# Covering a helix end and a neighboring strand on UPF0102 protein FM114_07000

The surface at issue is the end of a target helix, where small, greasy and charged residues sit close together, plus the loop that follows it and a short stretch of nearby strand. The target is UPF0102 protein FM114_07000, from an actinomycete, and the binder is a nanobody. Structures and outcomes here were computed, with each edit judged by how confidently a structure prediction model placed the interface; nothing was measured.

Target sequence: MDTRTPTRSHDQRVGRLGEDLADAHLRGLGWQIIERNWRCREGELDIIARDPDPASRGTLVFVEVKYRSGLGFGDPLEAVTRAKVAKLRQLGLTWLRQQRDRGRPPLTEDIRIDAIGVLRRAGQPHEVTHVRGITR

Starting nanobody: EVQLVESGGGQVETGGSLRLSCQASGSISSLIAMAWFRQRPGKEREFVATIIIIGNVTTYGSSVKGRFTISRDNAKSTVYLQMNSLKPEDTAVYYCYAVGPDSRSWGQGTQVTVSS

Predicted complex (target, then binder):
């Protein structure tokens, strides 16, 4: 018997675990997490954060998180396509517009799209791969 | 807030090793992550290594990967940075950094000097 209103499933738990590890990774780099799991009519953003790098004046970064576990397949970031990057950029602009409309304009309107792949390996610590400034 | 005290800095010759310690004032098991950063002469503070408490995941800056190892000892509330194959470019003030659920803390720093 299938549940009609799943509040929790294996895929949802696994995805949340990946986002929690990505969040912790970014915080360990000294980044500020602004928001997670933001949604609008056109889609969603996994993590919105600020990279404190002085050269970038605290760059605003939209981070796509991909998680894989088990004896799985190759690089989890293979699923981050050019079309996905373009979509993420549009969603980021929508988020920025909403922040301005709410009286909370960010310090910069330049955005960066990053990707974080999280791979769960049996008998080993998780592997985190962080690609900054994806352009595809 | 967690208080952090670094130790183990000093002067060492190129190719040598040092181990930095960072003792936290409370249990590190409740933290999100602990990390090491450094500030080289004339440069901005940069990431060196982090240990993410959940999942026990370590990550390293590209310039230190393979040479430095971050580790922790929960019983002593301490995080370590084992630095091997040191180069003059590793000369810096090394800072311990801790992230809790609602807080972040920096240590005061410890000087590492790598002579030619």
């Amino acid at each position: 018997m299938d549940t009609r209103t799943p509040t929790r499933s294996h895929d949802q738990r696994v995805g949340r675990l990946g986002e929690d590890l990505a969040d912790a990774h970014l915080r360990g780099l000294g980044w500020q997490i602004i928001e997670r799991n933001w949604r609008c009519r056109e889609g969603e953003l996994d993590i919105i954060a600020r990279d404190p790098d002085p050269a970038s004046r605290g760059t605003l970064v939209f981070v796509e998180v991909k998680y894989r576990s088990g004896l799985g397949f190759g690089d989890p970031l293979e699923a981050v396509t050019r079309a996905k990057v373009a979509k993420l950029r549009q969603l980021g602009l929508t988020w920025l517009r909403q922040q301005r409309d709410r009286g909370r304009p960010p310090l910069t309107e330049d955005i960066r799209i990053d990707a974080i792949g999280v791979l769960r390996r049996a008998g080993q610590p998780h592997e985190v791969t962080h690609v900054r400034g994806i352009t595809r | 807030e967690v208080q952090l005290v670094e130790s183990g800095g000093g002067q060492v010759e190129t190719g040598g090793s040092l181990r930095l310690s960072c003792q936290a004032s409370g249990s590190i098991s409740s933290l999100i992550a602990m990390a090491w950063f450094r500030q080289r002469p004339g440069k901005e503070r940069e990431f060196v290594a982090t240990i993410i408490i959940i999942g026990n995941v370590t990550t390293y800056g590209s310039s230190v990967k393979g040479r430095f190892t971050i580790s922790r000892d929960n019983a002593k509330s301490t995080v370590y940075l084992q630095m091997n194959s040191l180069k003059p470019e590793d000369t810096a003030v090394y800072y311990c950094y801790a992230v809790g659920p609602d807080s972040r803390s920096w240590g005061q720093g410890t000087q590492v000097t790598v002579s030619s």

Numbering runs sequentially along each chain, not by an antibody scheme. In the starting model, the binder's CDR2 does much of the covering: Thr50 lies on target Gly28, Ile52 on Ala24 and His25, Ile54 on Asp20 and Leu21, Val57 on His126 and Val128, and Thr59 on His25. Framework residues Phe37 and Phe47 cover target Leu29. From CDR1, Ile32 meets Ala24 and Arg27. In CDR3, Tyr97 packs against Gly30, Val99 against Arg27, the backbone of Pro101 hydrogen-bonds to Arg27, and the Arg104 side chain hydrogen-bonds to the backbone of Gly30.

## Ile52Val

The first edit was in the middle of CDR2, where Ile52 packed on target Ala24 and His25. The edited design was a better predicted binder and became the running best. Val52 kept both contacts. Elsewhere, the Gly100 backbone gained a hydrogen bond to Arg27, while Arg104 lost its bond to Gly30. Valine is slightly smaller but just as greasy, so an easier fit against the helix is a plausible reason.

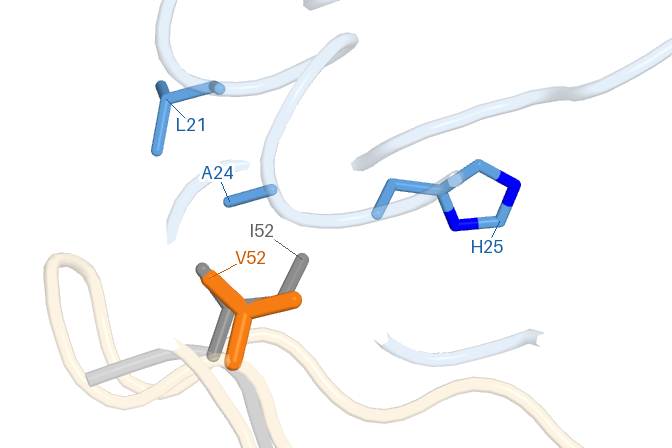
Ile52Val beside target Leu21, Ala24 and His25, with the old side chain gray, the new one orange and the target blue. The close-ups each come from a single predicted structure, whose polar contacts are dashed; only those that persist from model to model count as bonds in the text.

## Val57Ser

Val57, late in CDR2, packed on target His126 and Val128. Replacing it with serine left predicted affinity about level, and the running best stayed as it was. Ser57 still touched His126 but no longer Val128. Serine is smaller and more polar, so the lost contact makes sense; it seems to have mattered little to the prediction.

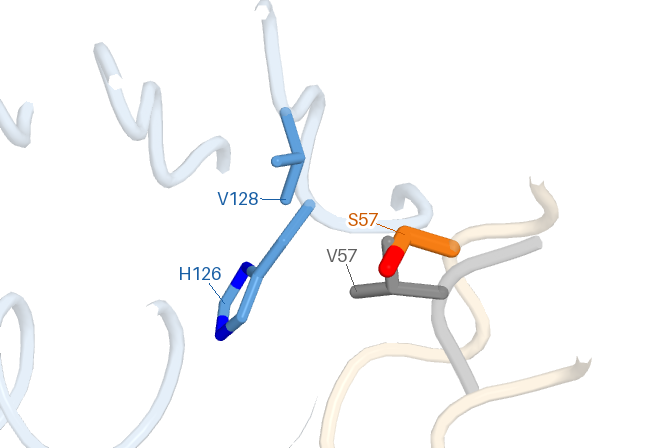
Val57Ser beside target His126 and Val128.

## Val57Ser with Arg104Gln

This step paired the same serine edit with one in CDR3, where Arg104 now only grazed target Gln32. The pair was strongly disfavored by the calculation and was dropped. The model no longer settled on a trustworthy placement, so new contacts cannot be read. Since Val57Ser alone was roughly neutral, suspicion falls on Arg104Gln, which removes a positive charge, or on the combination.

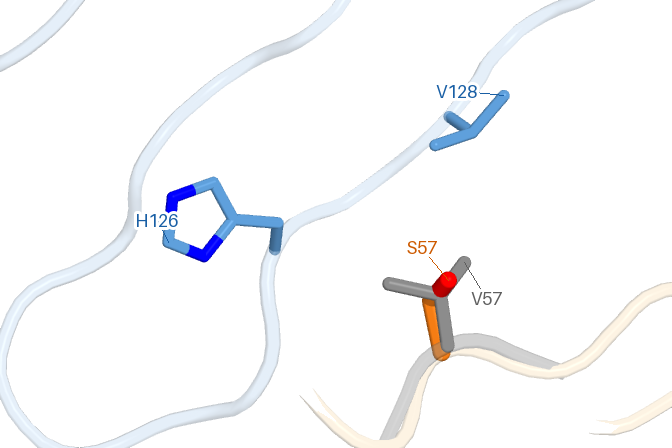
Val57Ser beside target His126 and Val128, laid onto the earlier design's pose.

## Val52Leu with Gly55Val

Both edits were in CDR2. Val52 packed on Ala24 and His25, and Gly55 lightly brushed target Pro125 and His126. Together they made a far poorer predicted binder, and neither was kept. The binding pose became unreliable. Both edits add bulk close to the target, so crowding is a reasonable inference, though the step cannot say which one did more.

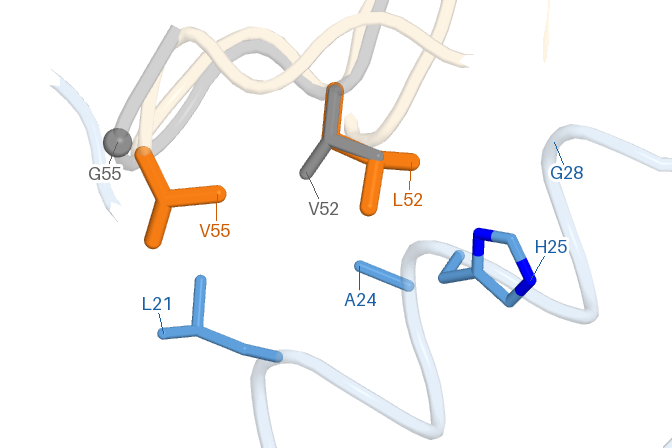
Val52Leu and Gly55Val near target Leu21, Ala24, His25 and Gly28, laid onto the earlier design's pose.

## Ile32Leu with Pro101Lys

In CDR1, Ile32 packed on Ala24; in CDR3, Pro101 offered its backbone to Arg27 through a hydrogen bond. Predicted affinity rose when both were changed, and the pair was carried forward. Lys101 kept the backbone bond, while Leu32 made only light contact with Ala24 and Arg27, and Tyr97 lost its packing on Gly30. These contacts do not explain the gain, and the two edits were not separated.

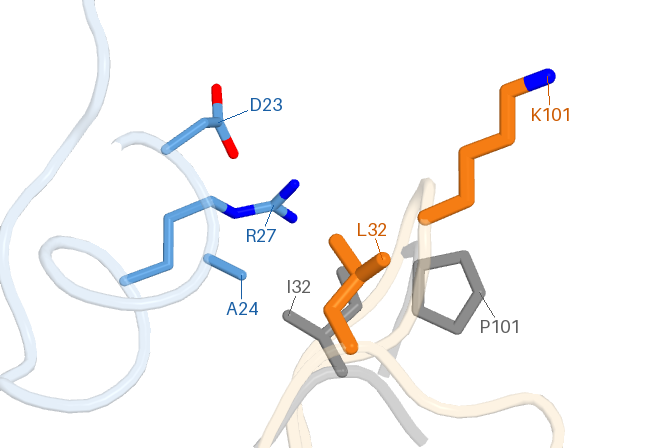
Ile32Leu and Pro101Lys beside target Asp23, Ala24 and Arg27.

## Ala35Ser with Asn56Ser

Ala35, in CDR1, sat lightly against target Gly28, and Asn56, in CDR2, lightly against Pro125. With serine at both positions, the design was again a better predicted binder, and it became the running best. The Ser35 side chain formed a hydrogen bond to the backbone of Gly28; Ser56 touched Pro125 no more than Asn56 had. The new bond is the likelier source of the gain, but no variant tested it alone.

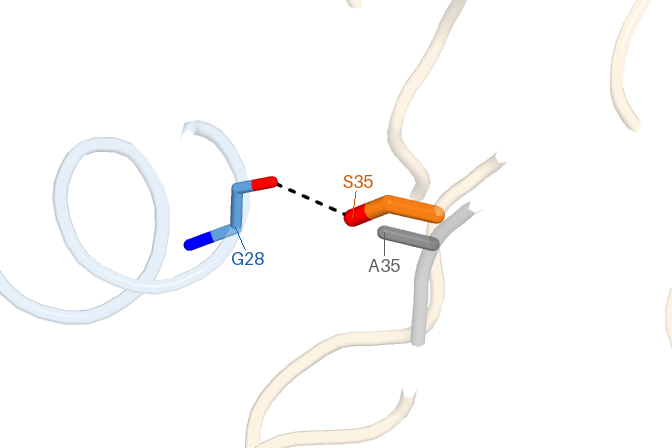
Ala35Ser beside target Gly28.

## Gly100Lys

Gly100, in CDR3, lightly touched target Arg27. Lysine there made next to no difference to the prediction, and the edit was not kept. The Lys100 backbone did hydrogen-bond to Arg27. Any benefit may have been offset by bringing a second positive charge near the arginine, though the contacts alone do not settle this.

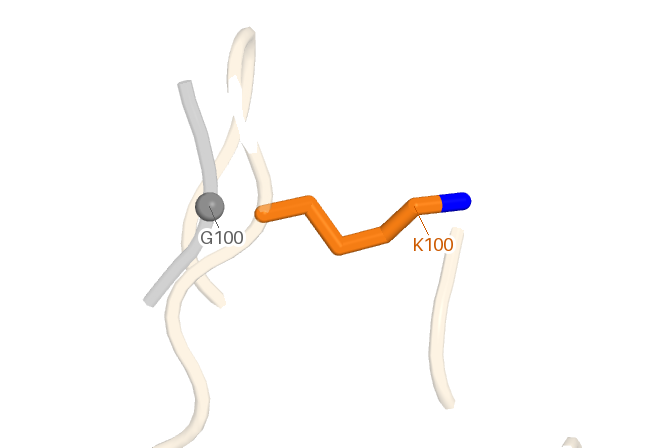
Gly100Lys, with no target residue close enough to be drawn.

## Val52Phe with Val57Asn

Val52 packed on Ala24 and His25, and Val57 on His126 and Val128. Changing both was expected to hurt badly, and the running best stood. Yet contacts were not lacking: Phe52 reached Val128 as well as its old partners, and the Asn57 side chain hydrogen-bonded to the backbone of Val128. Nearby, Phe37 gained Gly30, while Thr59 gave up His25 for Leu29. The large ring may have pushed its neighbors out of a better arrangement, but the pair leaves blame unassigned.

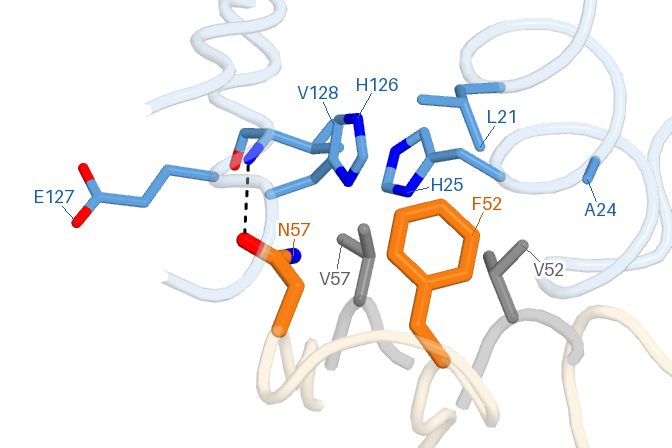
Val52Phe and Val57Asn beside target Leu21, Ala24, His25, His126, Glu127 and Val128.

## Val52His with Lys101Gln

Here Val52, on Ala24 and His25, was changed along with Lys101, whose backbone hydrogen-bonded to Arg27. Predicted affinity fell steeply, and both edits were discarded. No dependable pose remained from which to read contacts. Histidine is larger and more polar than valine, which suits a spot against Ala24 poorly; whether Lys101Gln added to the harm is unknown.

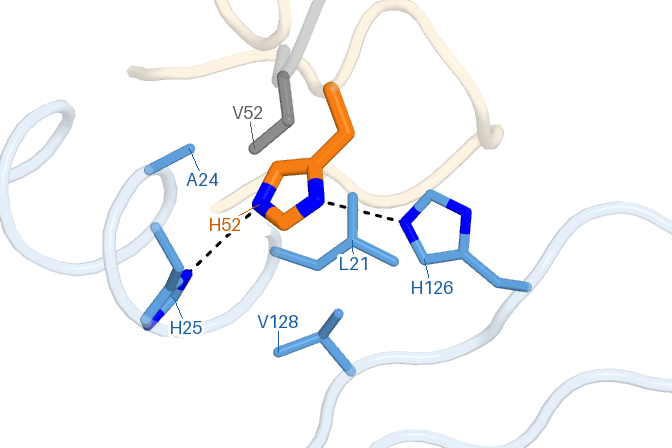
Val52His near target Leu21, Ala24, His25, His126 and Val128.

## Leu32Arg with Thr59Ser

Leu32, in CDR1, lightly touched Asp23, Ala24 and Arg27. Thr59, at the end of CDR2, both packed on His25 and hydrogen-bonded to it. The double edit was a much poorer predicted binder, so the running best was unchanged. Its interface could not be modelled with confidence. Arginine at 32 would put a positive charge near target Arg27, a likely source of repulsion, but the step does not isolate it.

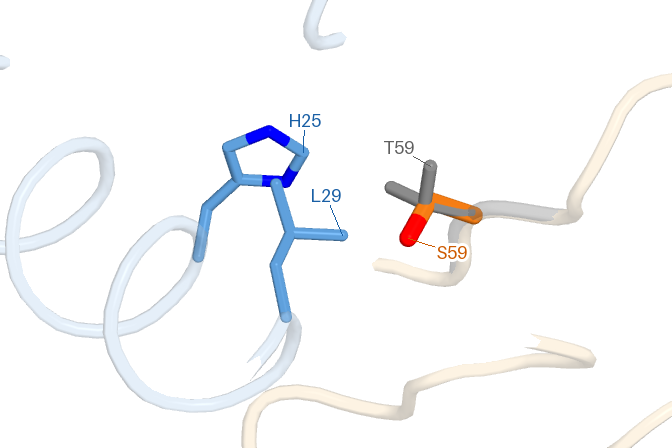
Thr59Ser near target His25 and Leu29, laid onto the earlier design's pose.

## Val52Pro with Val57Ile

Again two CDR2 valines were changed: Val52, on Ala24 and His25, and Val57, on His126 and Val128. The calculation disfavored the result heavily, and neither edit went forward. Pro52 held Ala24 but lost His25. Ile57 kept its partners and added Leu21, and Leu32 now packed on Arg27. Extra greasy contact evidently did not rescue the design; proline's rigidity at 52 is one possible reason.

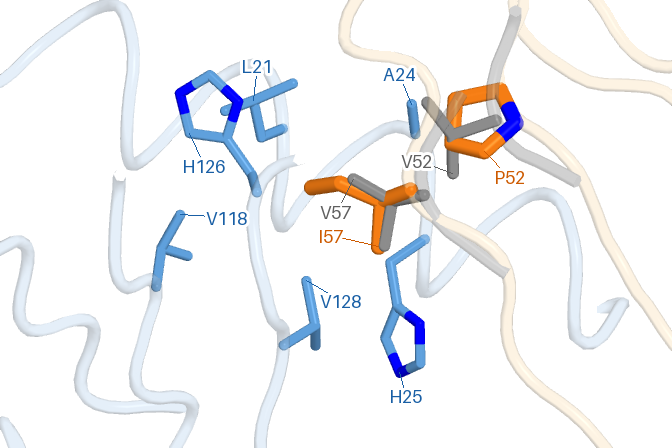
Val52Pro and Val57Ile beside target Leu21, Ala24, His25, Val118, His126 and Val128.

## Ala33Asp

Ala33, in CDR1, sat lightly against target Ala24 and Gly28. Aspartate in its place was expected to hurt greatly, and the running best held. The model lost confidence in how the partners meet. With only one edit, the effect belongs to this position: a larger, charged side chain probably fits badly against two small, uncharged residues.

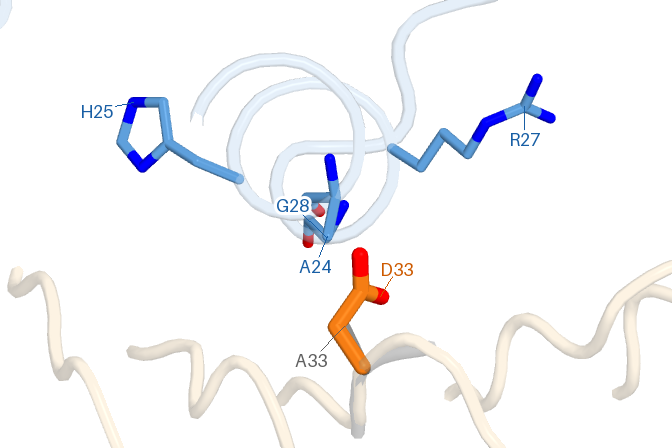
Ala33Asp near target Ala24, His25, Arg27 and Gly28, laid onto the earlier design's pose.

## Val57Pro with Thr59Gly

Val57 packed on His126 and Val128; Thr59 packed on His25 and hydrogen-bonded to it. Changing both left the prediction essentially where it was, and the running best was retained. Pro57 kept both contacts, Gly59 only grazed His25, and Phe37 lost its packing on Leu29. Proline is still greasy enough to cover the strand. That so much of Thr59's contact could go at little predicted cost also makes Leu32Arg the stronger suspect in the earlier pairing with Thr59Ser.

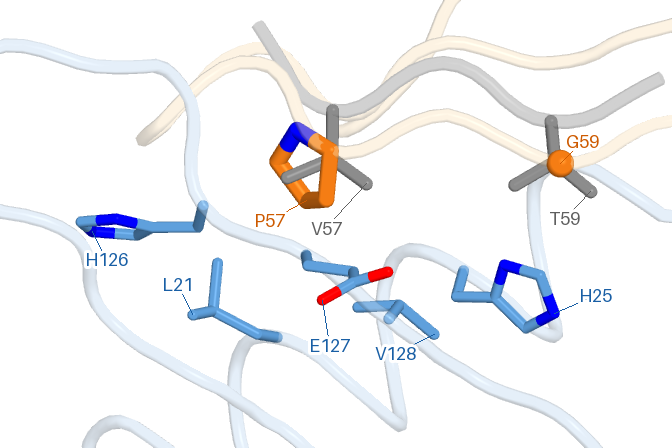
Val57Pro and Thr59Gly beside target Leu21, His25, His126, Glu127 and Val128.

## Ala33Leu with Val99Tyr

Ala33 lay lightly against Ala24 and Gly28, and Val99, in CDR3, packed on Arg27. The edited pair was a far poorer predicted binder and was not adopted. No reliable interface emerged. Both new side chains are much larger than the old, so overcrowding is likely, with the share owed to each unresolved.

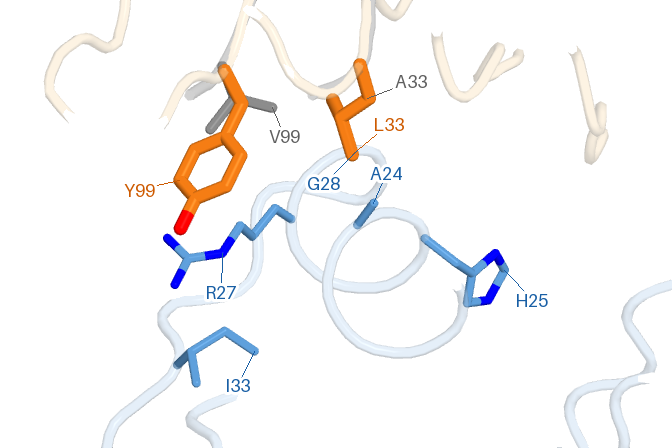
Ala33Leu and Val99Tyr near target Ala24, His25, Arg27, Gly28 and Ile33, laid onto the earlier design's pose.

## Leu32Met

Leu32 lightly touched Asp23, Ala24 and Arg27. Methionine there brought no real change in predicted affinity, and leucine stayed. Met32 packed more fully on Ala24 and Arg27, without visible reward. The two side chains are similar in size and greasiness, which fits the flat result.

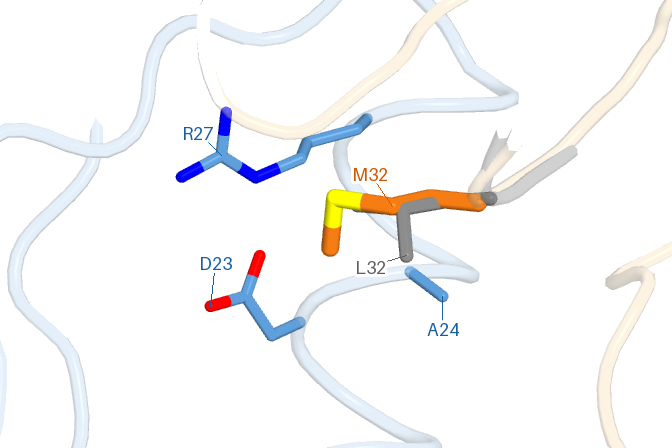
Leu32Met beside target Asp23, Ala24 and Arg27.

## Val99Gln with Arg104Tyr

Both edits were in CDR3: Val99 packed on Arg27, and Arg104 lightly touched Gly30, Trp31 and Gln32. Predicted affinity dropped sharply, and the running best was kept. The placement was again too uncertain to interpret. Losing a greasy contact at 99 or the positive charge at 104 could each have contributed.

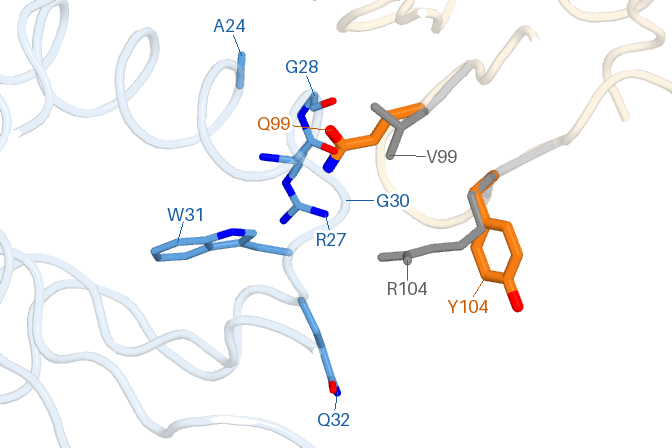
Val99Gln and Arg104Tyr near target Ala24, Arg27, Gly28, Gly30, Trp31 and Gln32, laid onto the earlier design's pose.

## Ser35Asn

Ser35, in CDR1, hydrogen-bonded through its side chain to the backbone of Gly28. Asparagine was strongly disfavored by the calculation, and serine remained. The pose could no longer be trusted. Asparagine is also polar, so its greater size is the more likely problem.

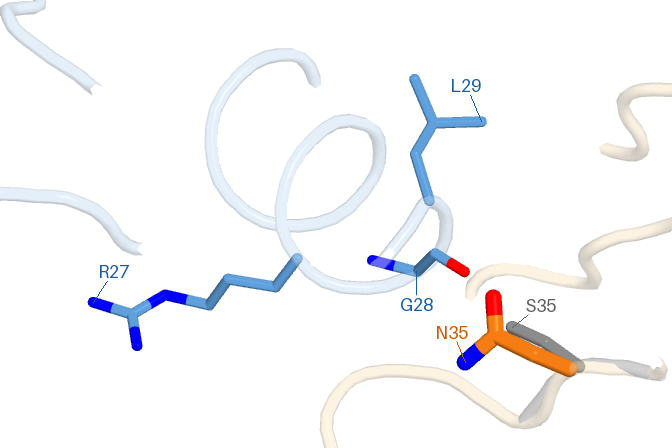
Ser35Asn near target Arg27, Gly28 and Leu29, laid onto the earlier design's pose.

## The best design

The overall best is the starting nanobody with Ile32Leu, Ala35Ser, Ile52Val, Asn56Ser and Pro101Lys. It is a far better predicted binder than the start, with a confidently modelled interface.

Best design: EVQLVESGGGQVETGGSLRLSCQASGSISSLLAMSWFRQRPGKEREFVATIVIIGSVTTYGSSVKGRFTISRDNAKSTVYLQMNSLKPEDTAVYYCYAVGKDSRSWGQGTQVTVSS

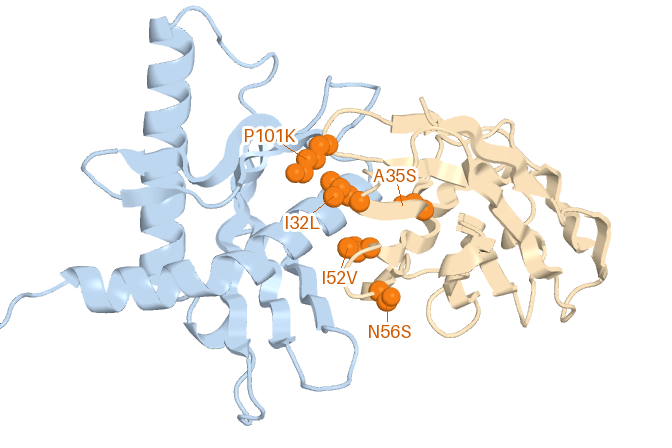
The whole final complex, with the target pale blue, the binder pale orange and the changed side chains as orange spheres.

## What this target wants from a binder

The predictions favor a snug, mostly greasy cover over the helix end. Binder position 52 matters most clearly: valine improved on isoleucine against Ala24 and His25, while every design with leucine, phenylalanine, histidine or proline there fell far, though always alongside a second edit. Around Gly28, small residues are favored: aspartate at 33 and asparagine at 35 each failed alone in the calculation, and serine at 35 supplies a fitting hydrogen bond.

Position 32 accepts leucine or methionine, but arginine so near target Arg27 looks risky. In CDR3, keeping Val99 on Arg27 and Arg104 near the Gly30 loop is the safer choice, since every design that altered either residue did much worse, again only in pairs. Lys101 came in with a gain, yet its own share is unknown.

Position 57, facing His126 and Val128, is more forgiving: serine alone and proline in a pair were about neutral. The broader lesson is that added contacts did not guarantee a better prediction. What to avoid is bulk or misplaced charge against the small residues of the helix end.